# Nanobody design against PRTRC system protein C

The nanobody covers a patch of strands and adjoining loops on PRTRC system protein C from Chloroflexota. This surface mixes threonines, hydrophobic side chains and charges of both signs.

Target sequence: MTEQNPNTQPRIFKIGTTTIVEDESMSGKSLNEIKLNLQRTYPEVTHANIRETTLEDGSICYHFISRPGRKG

Starting nanobody (VHH): EVKLVESGGGLVQPGGSLRLSCAASGSISRFIAIGWYRQTPGKQRDLVADIILHHGTDYGDSVKGRFTISRDNTKNTVYLQMNSLKPEDTAVYYCYGELRNGTQYWGQGTQVTVSS

Computed backbone of the complex, before any changes:
């Protein structure tokens, strides 16, 4: 069973210098589900801060920002 | 394969302006993302601005409102207009482009120095 994202614009994910535009396989998945999938290829996503921006067409861009000086 | 060549960097006083250009040796219309990153010594490249194919522009927080990215697909060129420059904008600015399959192309970098 696949849940579709009802938004008209794809979500966009930025990890370092990599840009991933939501495709059909990602449609309907929650941000958390997408993050878990991305962690398999981009382990830096696991502990990254997420910053959101909105592009001119209304698409939400999620920036996964690694914290080089993490507390601990 | 596409080559990206930056130009327009240099030394400028705080509050000044510069316009960077990035000329591509091939079509830029298929890049899913094309734009600019910058890097200071010892740090990773930070997003300055890019154009996401069909969706619009994105900017780093520290440059939003001061920098404007644009492109001309007929000239295969991307521009970065940098206004109200600050010393913290000092960095090497890299043009980059990314294809849908994840392949990335990077320019050689152009130095921008903002100093009084």
């Amino acid at each position: 069973m696949t849940e579709q994202n009802p938004n008209t614009q794809p979500r966009i994910f930025k990890i370092g210098t990599t840009t991933i535009v939501e495709d059909e396989s990602m449609s309907g998945k929650s941000l958390n589900e997408i993050k878990l999938n991305l962690q398999r290829t981009y382990p830096e996503v696991t502990h990254a801060n997420i910053r959101e921006t909105t592009l001119e067409d209304g698409s939400i861009c999620y920036h996964f920002i690694s914290r080089p000086g993490r507390k601990g | 394969e596409v080559k990206l060549v930056e130009s327009g960097g240099g030394l400028v006083q705080p509050g000044g302006s510069l316009r960077l250009s990035c000329a591509a040796s091939g079509s830029i219309s298929r890049f899913i993302a094309i734009g600019w990153y910058r890097q200071t010594p010892g740090k990773q490249r930070d997003l300055v601005a890019d154009i996401i194919l069909h969706h619009g522009t994105d900017y780093g927080d520290s440059v939003k409102g001061r920098f404007t990215i644009s492109r001309d697909n007929t000239k295969n060129t991307v521009y970065l207009q940098m206004n109200s420059l600050k010393p913290e904008d000092t960095a090497v600015y890299y043009c980059y482009g990314e294809l849908r399959n994840g392949t990335q192309y990077w320019g050689q970098g152009t130095q921008v120095t903002v100093s009084s």

All structures and effects on binding are computational calls from a model's assessment of the interface, not measurements. Numbering is sequential along each chain, and residues belong to the binder unless marked as the target's. Each mutant is made from and compared with the baseline, the best design so far.

## 1. H54F and Y59G

Here H54F and Y59G, both in CDR2, are examined. H54 grazes target D57, while Y59 has no consistent contact. Predicted binding is greatly diminished, and the starting design remains the baseline.

The model cannot place this mutant reliably. The sparse original contacts do not explain why, though glycine might loosen CDR2.

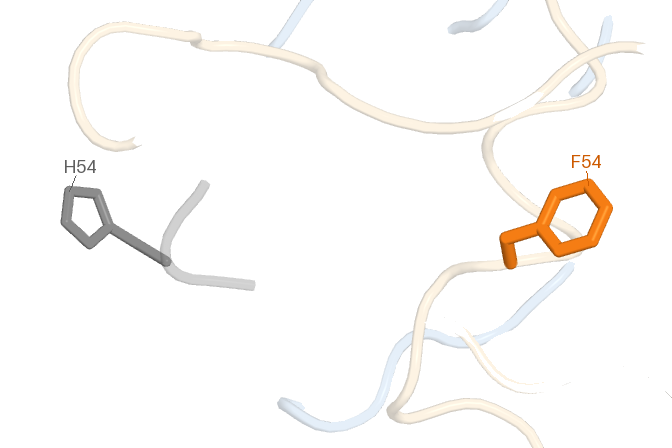
H54F overlaid on the baseline pose, with the old side chain gray, the new one orange and no target residue (otherwise blue) near enough to draw. The close-ups each come from a single predicted structure, whose polar contacts are dashed; only those that persist from model to model count as bonds in the text.

## 2. T57N and Y96H

T57 in CDR2 lies against target E56 and hydrogen-bonds to it, while Y96 in CDR3 hydrogen-bonds to target K14. What T57N with Y96H does to predicted binding is improve it, and both are carried forward.

N57 only brushes target L55 and E56, and H96 rests on target T17. A33, Y37 and L47 each lose an interaction, so the contacts offer no clear reason for the gain.

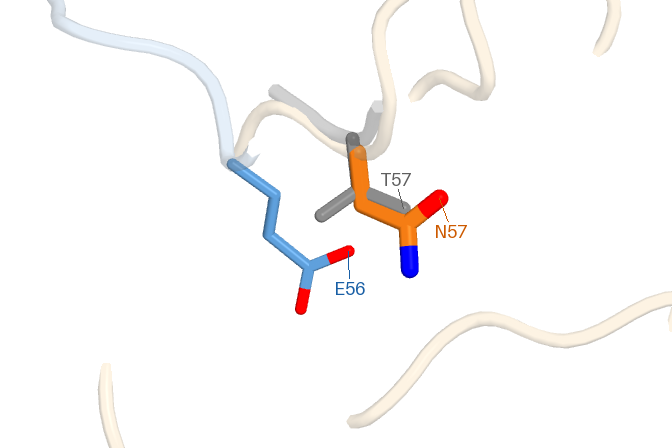
T57N beside target E56.

## 3. L53I and D58Y

In CDR2, L53 has no lasting contact, while D58 hydrogen-bonds to target T53 and H63 and touches target L55. For L53I with D58Y, the model expects binding to rise. Both join the baseline.

I53 stays out of contact. Y58 spreads across target K14, R51, T53, L55, C61 and H63, hydrogen-bonding to R51 and H63. L47 regains target K14, and the N57 backbone bonds to target E56. A broad ring with a polar tip plausibly suits this mixed patch, although D58Y is not tested alone.

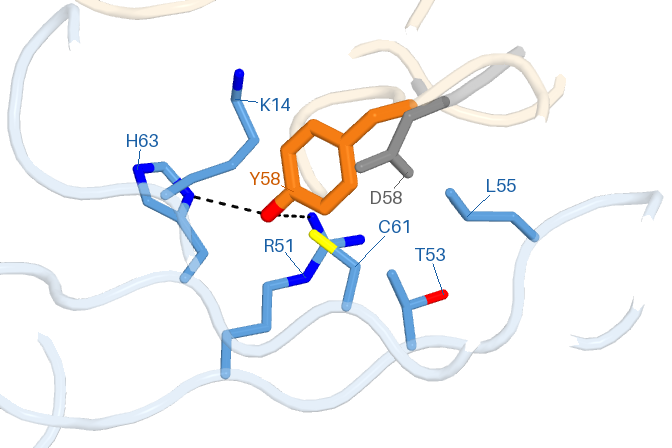
D58Y among target K14, R51, T53, L55, C61 and H63.

## 4. I32M and Y58L

I32 in CDR1 touches target V21, and Y58 covers the patch around target L55. Versus the baseline, I32M with Y58L is predicted to bind worse and is set aside.

M32 adds contact with target T19. L58 keeps target T53, L55, C61 and H63 but misses K14 and R51 and cannot hydrogen-bond through its side chain. Hydrophobicity alone may be insufficient here.

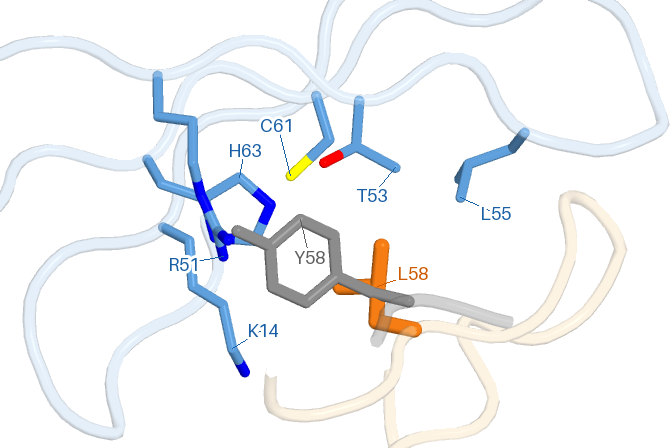
Y58L with target K14, R51, T53, L55, C61 and H63.

## 5. I32V and Y58H

These replacements shrink I32, on target V21, and Y58, which bonds to target R51 and H63. Against the baseline, the pair sharply lowers predicted affinity and is not kept.

V32 only skims target T19 and V21. H58 touches target K14, L55 and C61 and hydrogen-bonds to T53, but loses R51 and H63. H55 also loses its backbone bond to target D57. Shorter reach at either replaced position could be responsible.

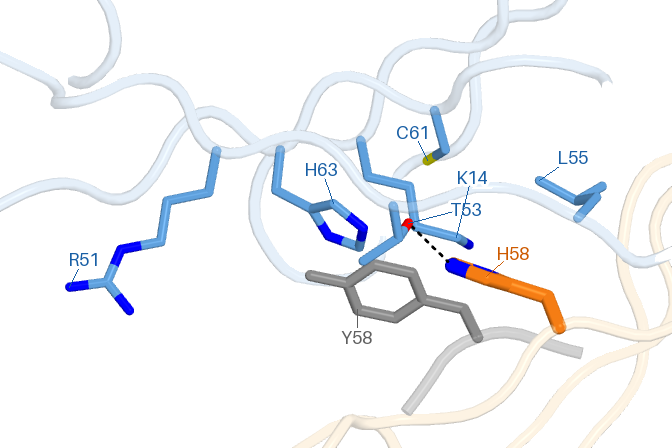
Y58H with target K14, R51, T53, L55, C61 and H63.

## 6. H55K and Q104H

H55 in CDR2 sits against target P10, I12 and D57, bonding to D57 through both side chain and backbone. Q104 in CDR3 hydrogen-bonds to the side chain and backbone of target T17. For H55K with Q104H, the computed strength of binding shrinks, so the baseline stands.

K55 forms a salt bridge with target D57 but leaves P10, and H104 touches target T17 without bonding. The added charge pairing apparently cannot offset these losses.

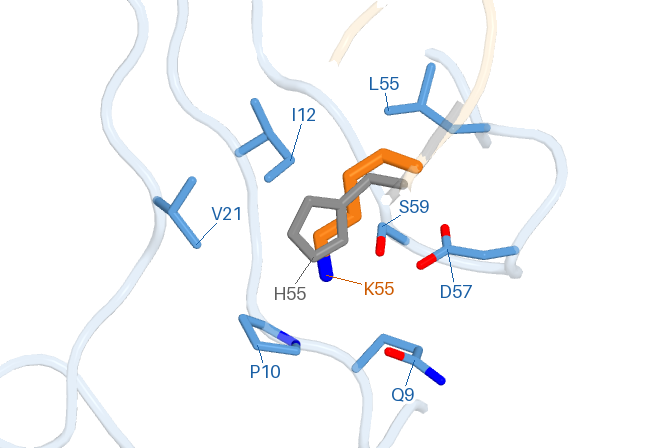
H55K near target P10, I12, V21 and D57.

## 7. H54N and G56S

Here H54N and G56S are examined. In CDR2, H54 lightly touches target D57, and G56 grazes target L55 and E56. Predicted binding is diminished, and neither is kept.

N54 remains peripheral. S56 contacts target E56 and hydrogen-bonds to target D57, while H55 loses its hold on D57. Even a small side chain at 56 may rearrange the loop.

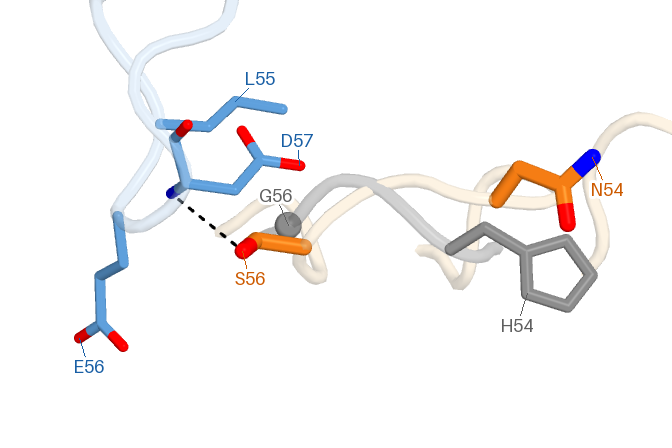
G56S and H54N beside target L55, E56 and D57.

## 8. H55T and E98L

H55 grips the target's D57 loop, while E98 in CDR3 touches target T18 and hydrogen-bonds to the side chain and backbone of target T19. What H55T with E98L does to modelled binding is reduce it greatly. The baseline stays.

No dependable arrangement emerges. Leucine cannot reproduce the glutamate's bonds and threonine lacks the ring, so separate anchors may fail together.

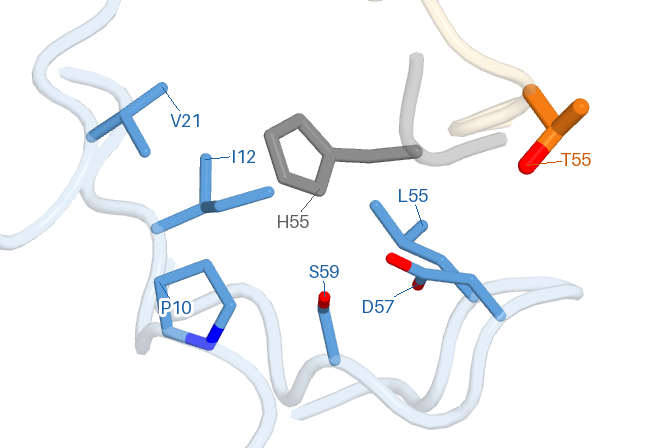
H55T overlaid on the baseline pose, near target P10, I12 and D57.

## 9. N57L and H96Y

The N57 backbone bonds to target E56, and H96 rests on target T17. For N57L with the reversion H96Y, the model expects binding to fall steeply. Both are dropped.

L57 touches target E56 without that bond. Y96 hardly reaches target T17 and does not recover its original bond to target K14. Leucine may suit the acidic loop poorly, or histidine may fit 96 better; this mutant cannot separate the two.

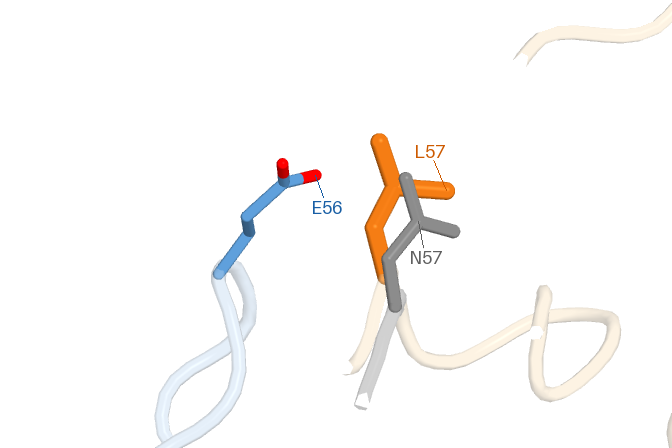
N57L beside target E56.

## 10. G56E and Y59T

G56 lies beside target L55 and E56, and in this baseline the Y59 backbone bonds to target R51. G56E with Y59T is predicted to bind far worse than the baseline and is discarded.

The mutant's placement is uncertain. Glutamate would bring bulk and negative charge beside target E56 and D57, though losing the tyrosine may also matter.

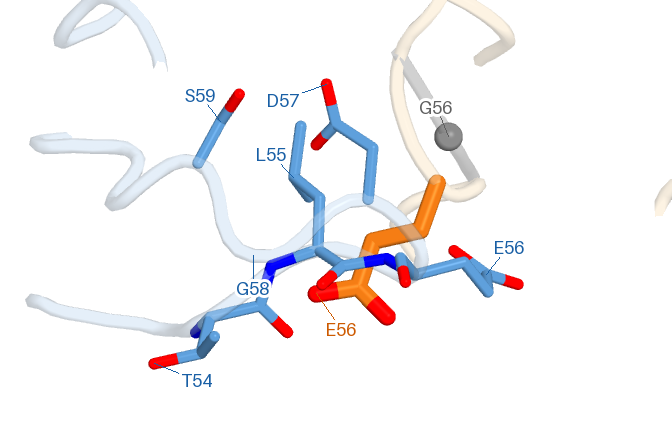
G56E overlaid on the baseline pose, near target L55, E56 and D57.

## 11. G56Y and Y58N

These replacements add a ring at G56, beside target E56, and remove the Y58 ring lying over target L55 and H63. Relative to the baseline, they greatly lower predicted affinity, and neither is retained.

The model finds no convincing complex. Crowding at 56 and lost coverage at 58 are both plausible causes.

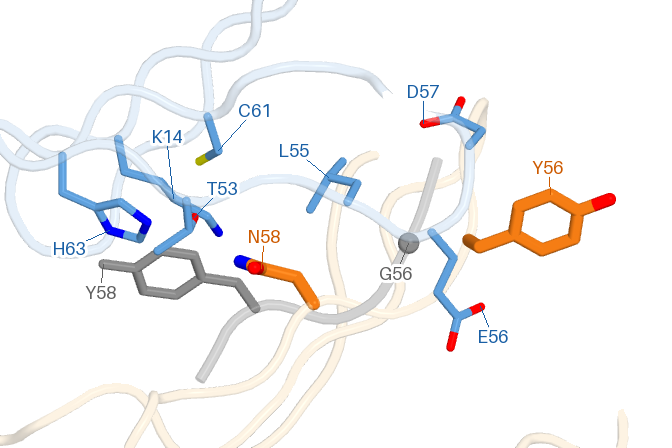
Y58N and G56Y with target K14, T53, L55, E56, D57, C61 and H63.

## 12. H55L and Q104S

H55 bonds to target D57, and Q104 to target T17. For H55L with Q104S, the predicted strength of binding shrinks sharply, leaving the baseline in place.

Leucine lies against target P10, I12 and V21 but abandons D57, and S104 scarcely meets target T17. N57 also loses its bond to target E56. Hydrophobic contact seems a poor substitute for these polar links.

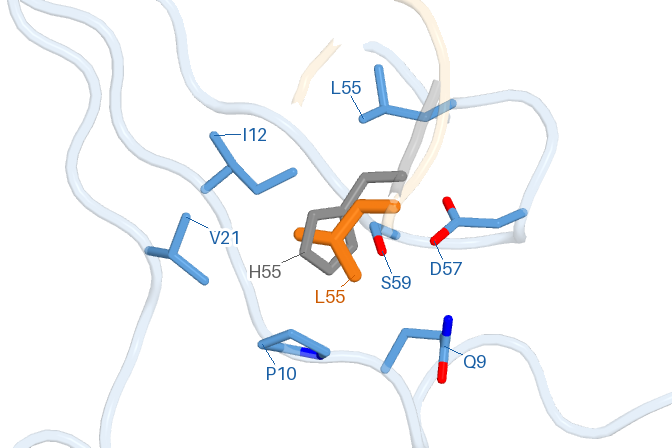
H55L near target P10, I12, V21 and D57.

## 13. N57K and Q104H

Here N57K and Q104H are examined, replacing residues that bond to target E56 and T17 respectively. Predicted binding is essentially unaffected, and the baseline is retained.

K57 keeps the backbone bond and adds contact with target E56. H104 again touches target T17 without bonding. This suggests that H55K causes the decline in mutant 6, unless K57 is masking a cost of H104.

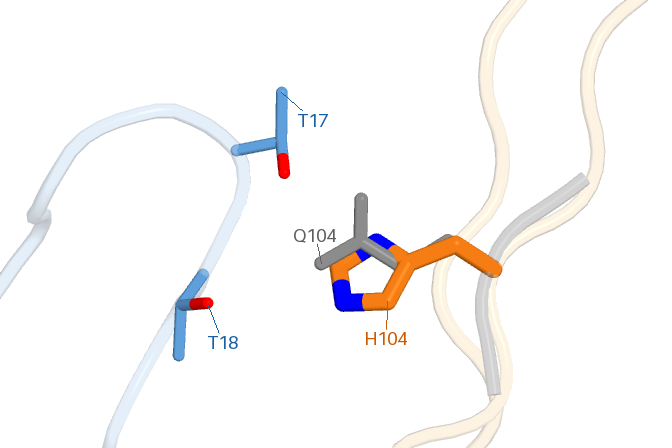
Q104H beside target T17 and T18.

## 14. I32F and H55W

Larger aromatics replace I32, on target V21, and H55, against target P10, I12 and D57. What the pair does to computed binding is reduce it greatly, so it is not adopted.

F32 touches target T19 and V21. W55 meets target P10, I12 and V21 but loses D57, while I52, N57 and Y58 each lose an interaction. The extra bulk may displace CDR2.

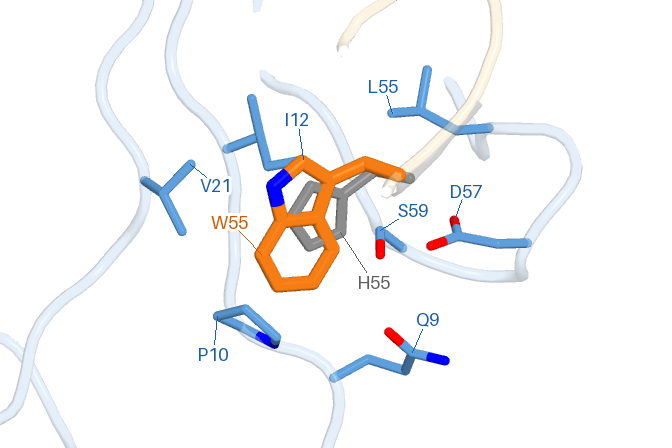
H55W near target P10, I12, V21 and D57.

## 15. I32V and G56D

I32 contacts target V21, and G56 skims target L55 and E56. For I32V with G56D, the model expects binding to fall a long way. The baseline is unchanged.

The complex cannot be modelled with confidence. Aspartate could strain the loop or be repelled by target E56 and D57, but I32V also appears in mutant 5 and may contribute.

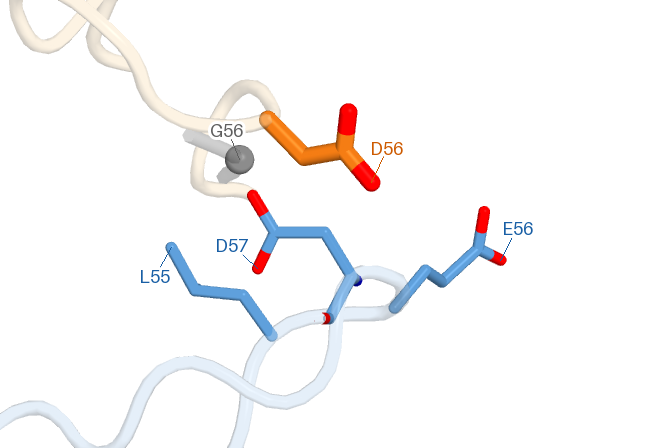
G56D beside target L55, E56 and D57.

## 16. N57R and Q104R

Arginines replace N57, whose backbone bonds to target E56, and Q104, which bonds to target T17. Versus the baseline, the mutant is predicted to bind about equally well and does not replace it.

R57 preserves the backbone bond and adds a salt bridge with target E56. R104 hydrogen-bonds to target T17 and T18. Both sites seem to accept long polar side chains, and exposure to water may limit the salt bridge's value.

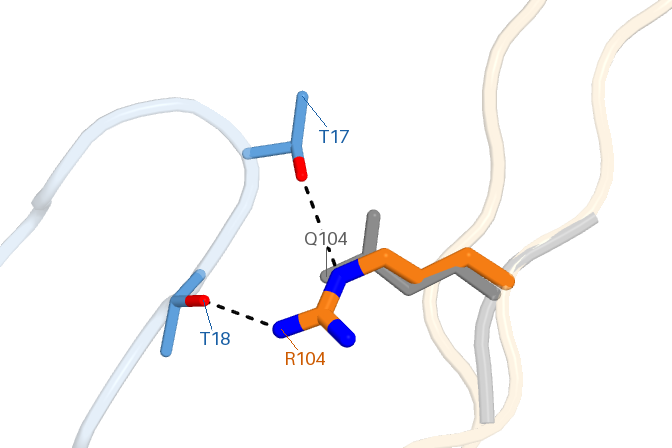
Q104R beside target T17 and T18.

## 17. G56W and Q104S

G56 sits at the edge of target L55 and E56, while Q104 bonds to target T17. Compared with the baseline, G56W with Q104S lowers predicted affinity drastically and is set aside.

No trustworthy binding geometry results. Tryptophan may not fit where glycine does, and serine is probably too short to hold target T17.

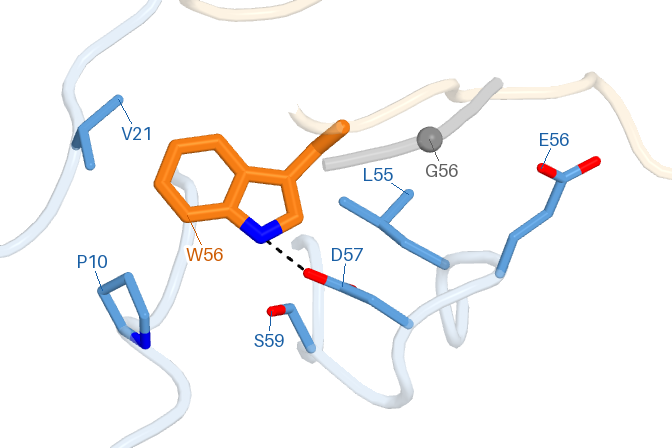
G56W near target P10, V21, L55, E56, D57 and S59.

## 18. D50W and H96T

D50 in CDR2 forms a salt bridge with target K14, and H96 touches target T17. For D50W with H96T, the modelled strength of binding shrinks greatly. Neither is carried forward.

W50 lies against target K14 and T17, which T96 now only grazes. Y58 loses its bonds to target R51 and H63. The bulky ring may disturb its neighbours as well as leaving the lysine's charge unpaired.

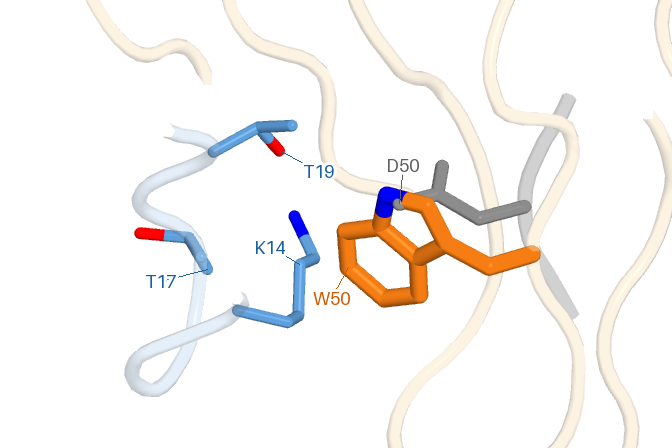
D50W with target K14, T17 and T19.

## 19. D50Q and H55M

Here D50Q and H55M are examined. D50 pairs with target K14, and H55 bonds to target D57. Predicted binding is diminished, and the baseline holds.

Q50 keeps a neutral hydrogen bond to target K14. M55 touches target P10, I12 and L55 but releases D57, which the G56 backbone picks up. Y58 loses its bond to target R51. The substitute bonds apparently compensate only in part.

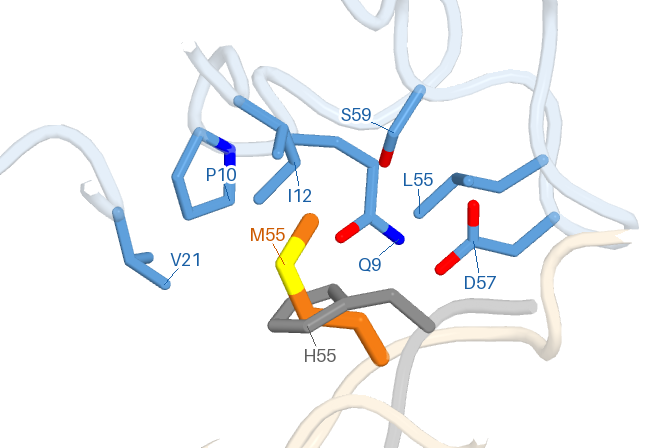
H55M near target P10, I12, L55 and D57.

## The resulting design

The best design is mutant 3, carrying L53I, T57N, D58Y and Y96H. Its predicted binding is far better than the starting design's, and the modelled interface is moderately confident.

Final sequence: EVKLVESGGGLVQPGGSLRLSCAASGSISRFIAIGWYRQTPGKQRDLVADIIIHHGNYYGDSVKGRFTISRDNTKNTVYLQMNSLKPEDTAVYYCHGELRNGTQYWGQGTQVTVSS

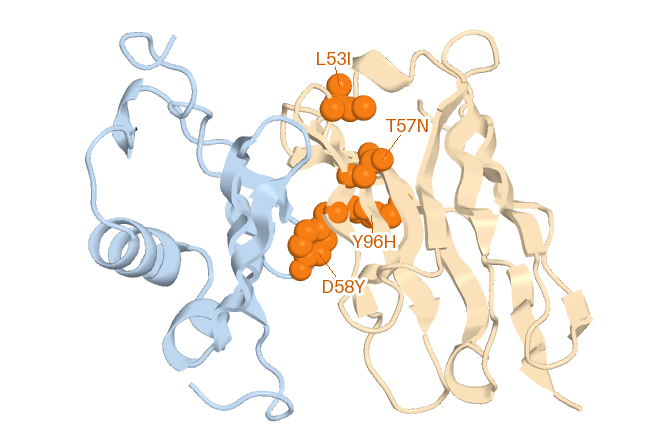
The final complex, with the target pale blue, the binder pale orange and side chains that differ from the start as orange spheres.

## What the target wants

Because replacements come in pairs, preferences at single positions are inferences. The predictions favor a CDR2 with tyrosine at 58, spanning the target patch from K14 to R51 and H63, and aspartate at 50, pairing with target K14. They favor histidine at 55, which combines ring contact at target P10 and I12 with hydrogen bonds to target D57. Glycine is preferred at 56, where every mutant with a side chain fares worse.

Around this core, the favored design keeps hydrophobic I32 on target V21, E98 bonded to target T19 and the compact H96 ring on target T17. Framework residues Y37, L47, D61 and W106 add contacts but are untested. Positions 57 and 104 look more tolerant, accepting asparagine, lysine or arginine at 57 and glutamine, histidine or arginine at 104, although the alternatives bring no predicted gain.

The predictions argue against bulk or negative charge at 56, smaller side chains at 58, and trading the polar anchors at 50, 55 and 98 for hydrophobic contact.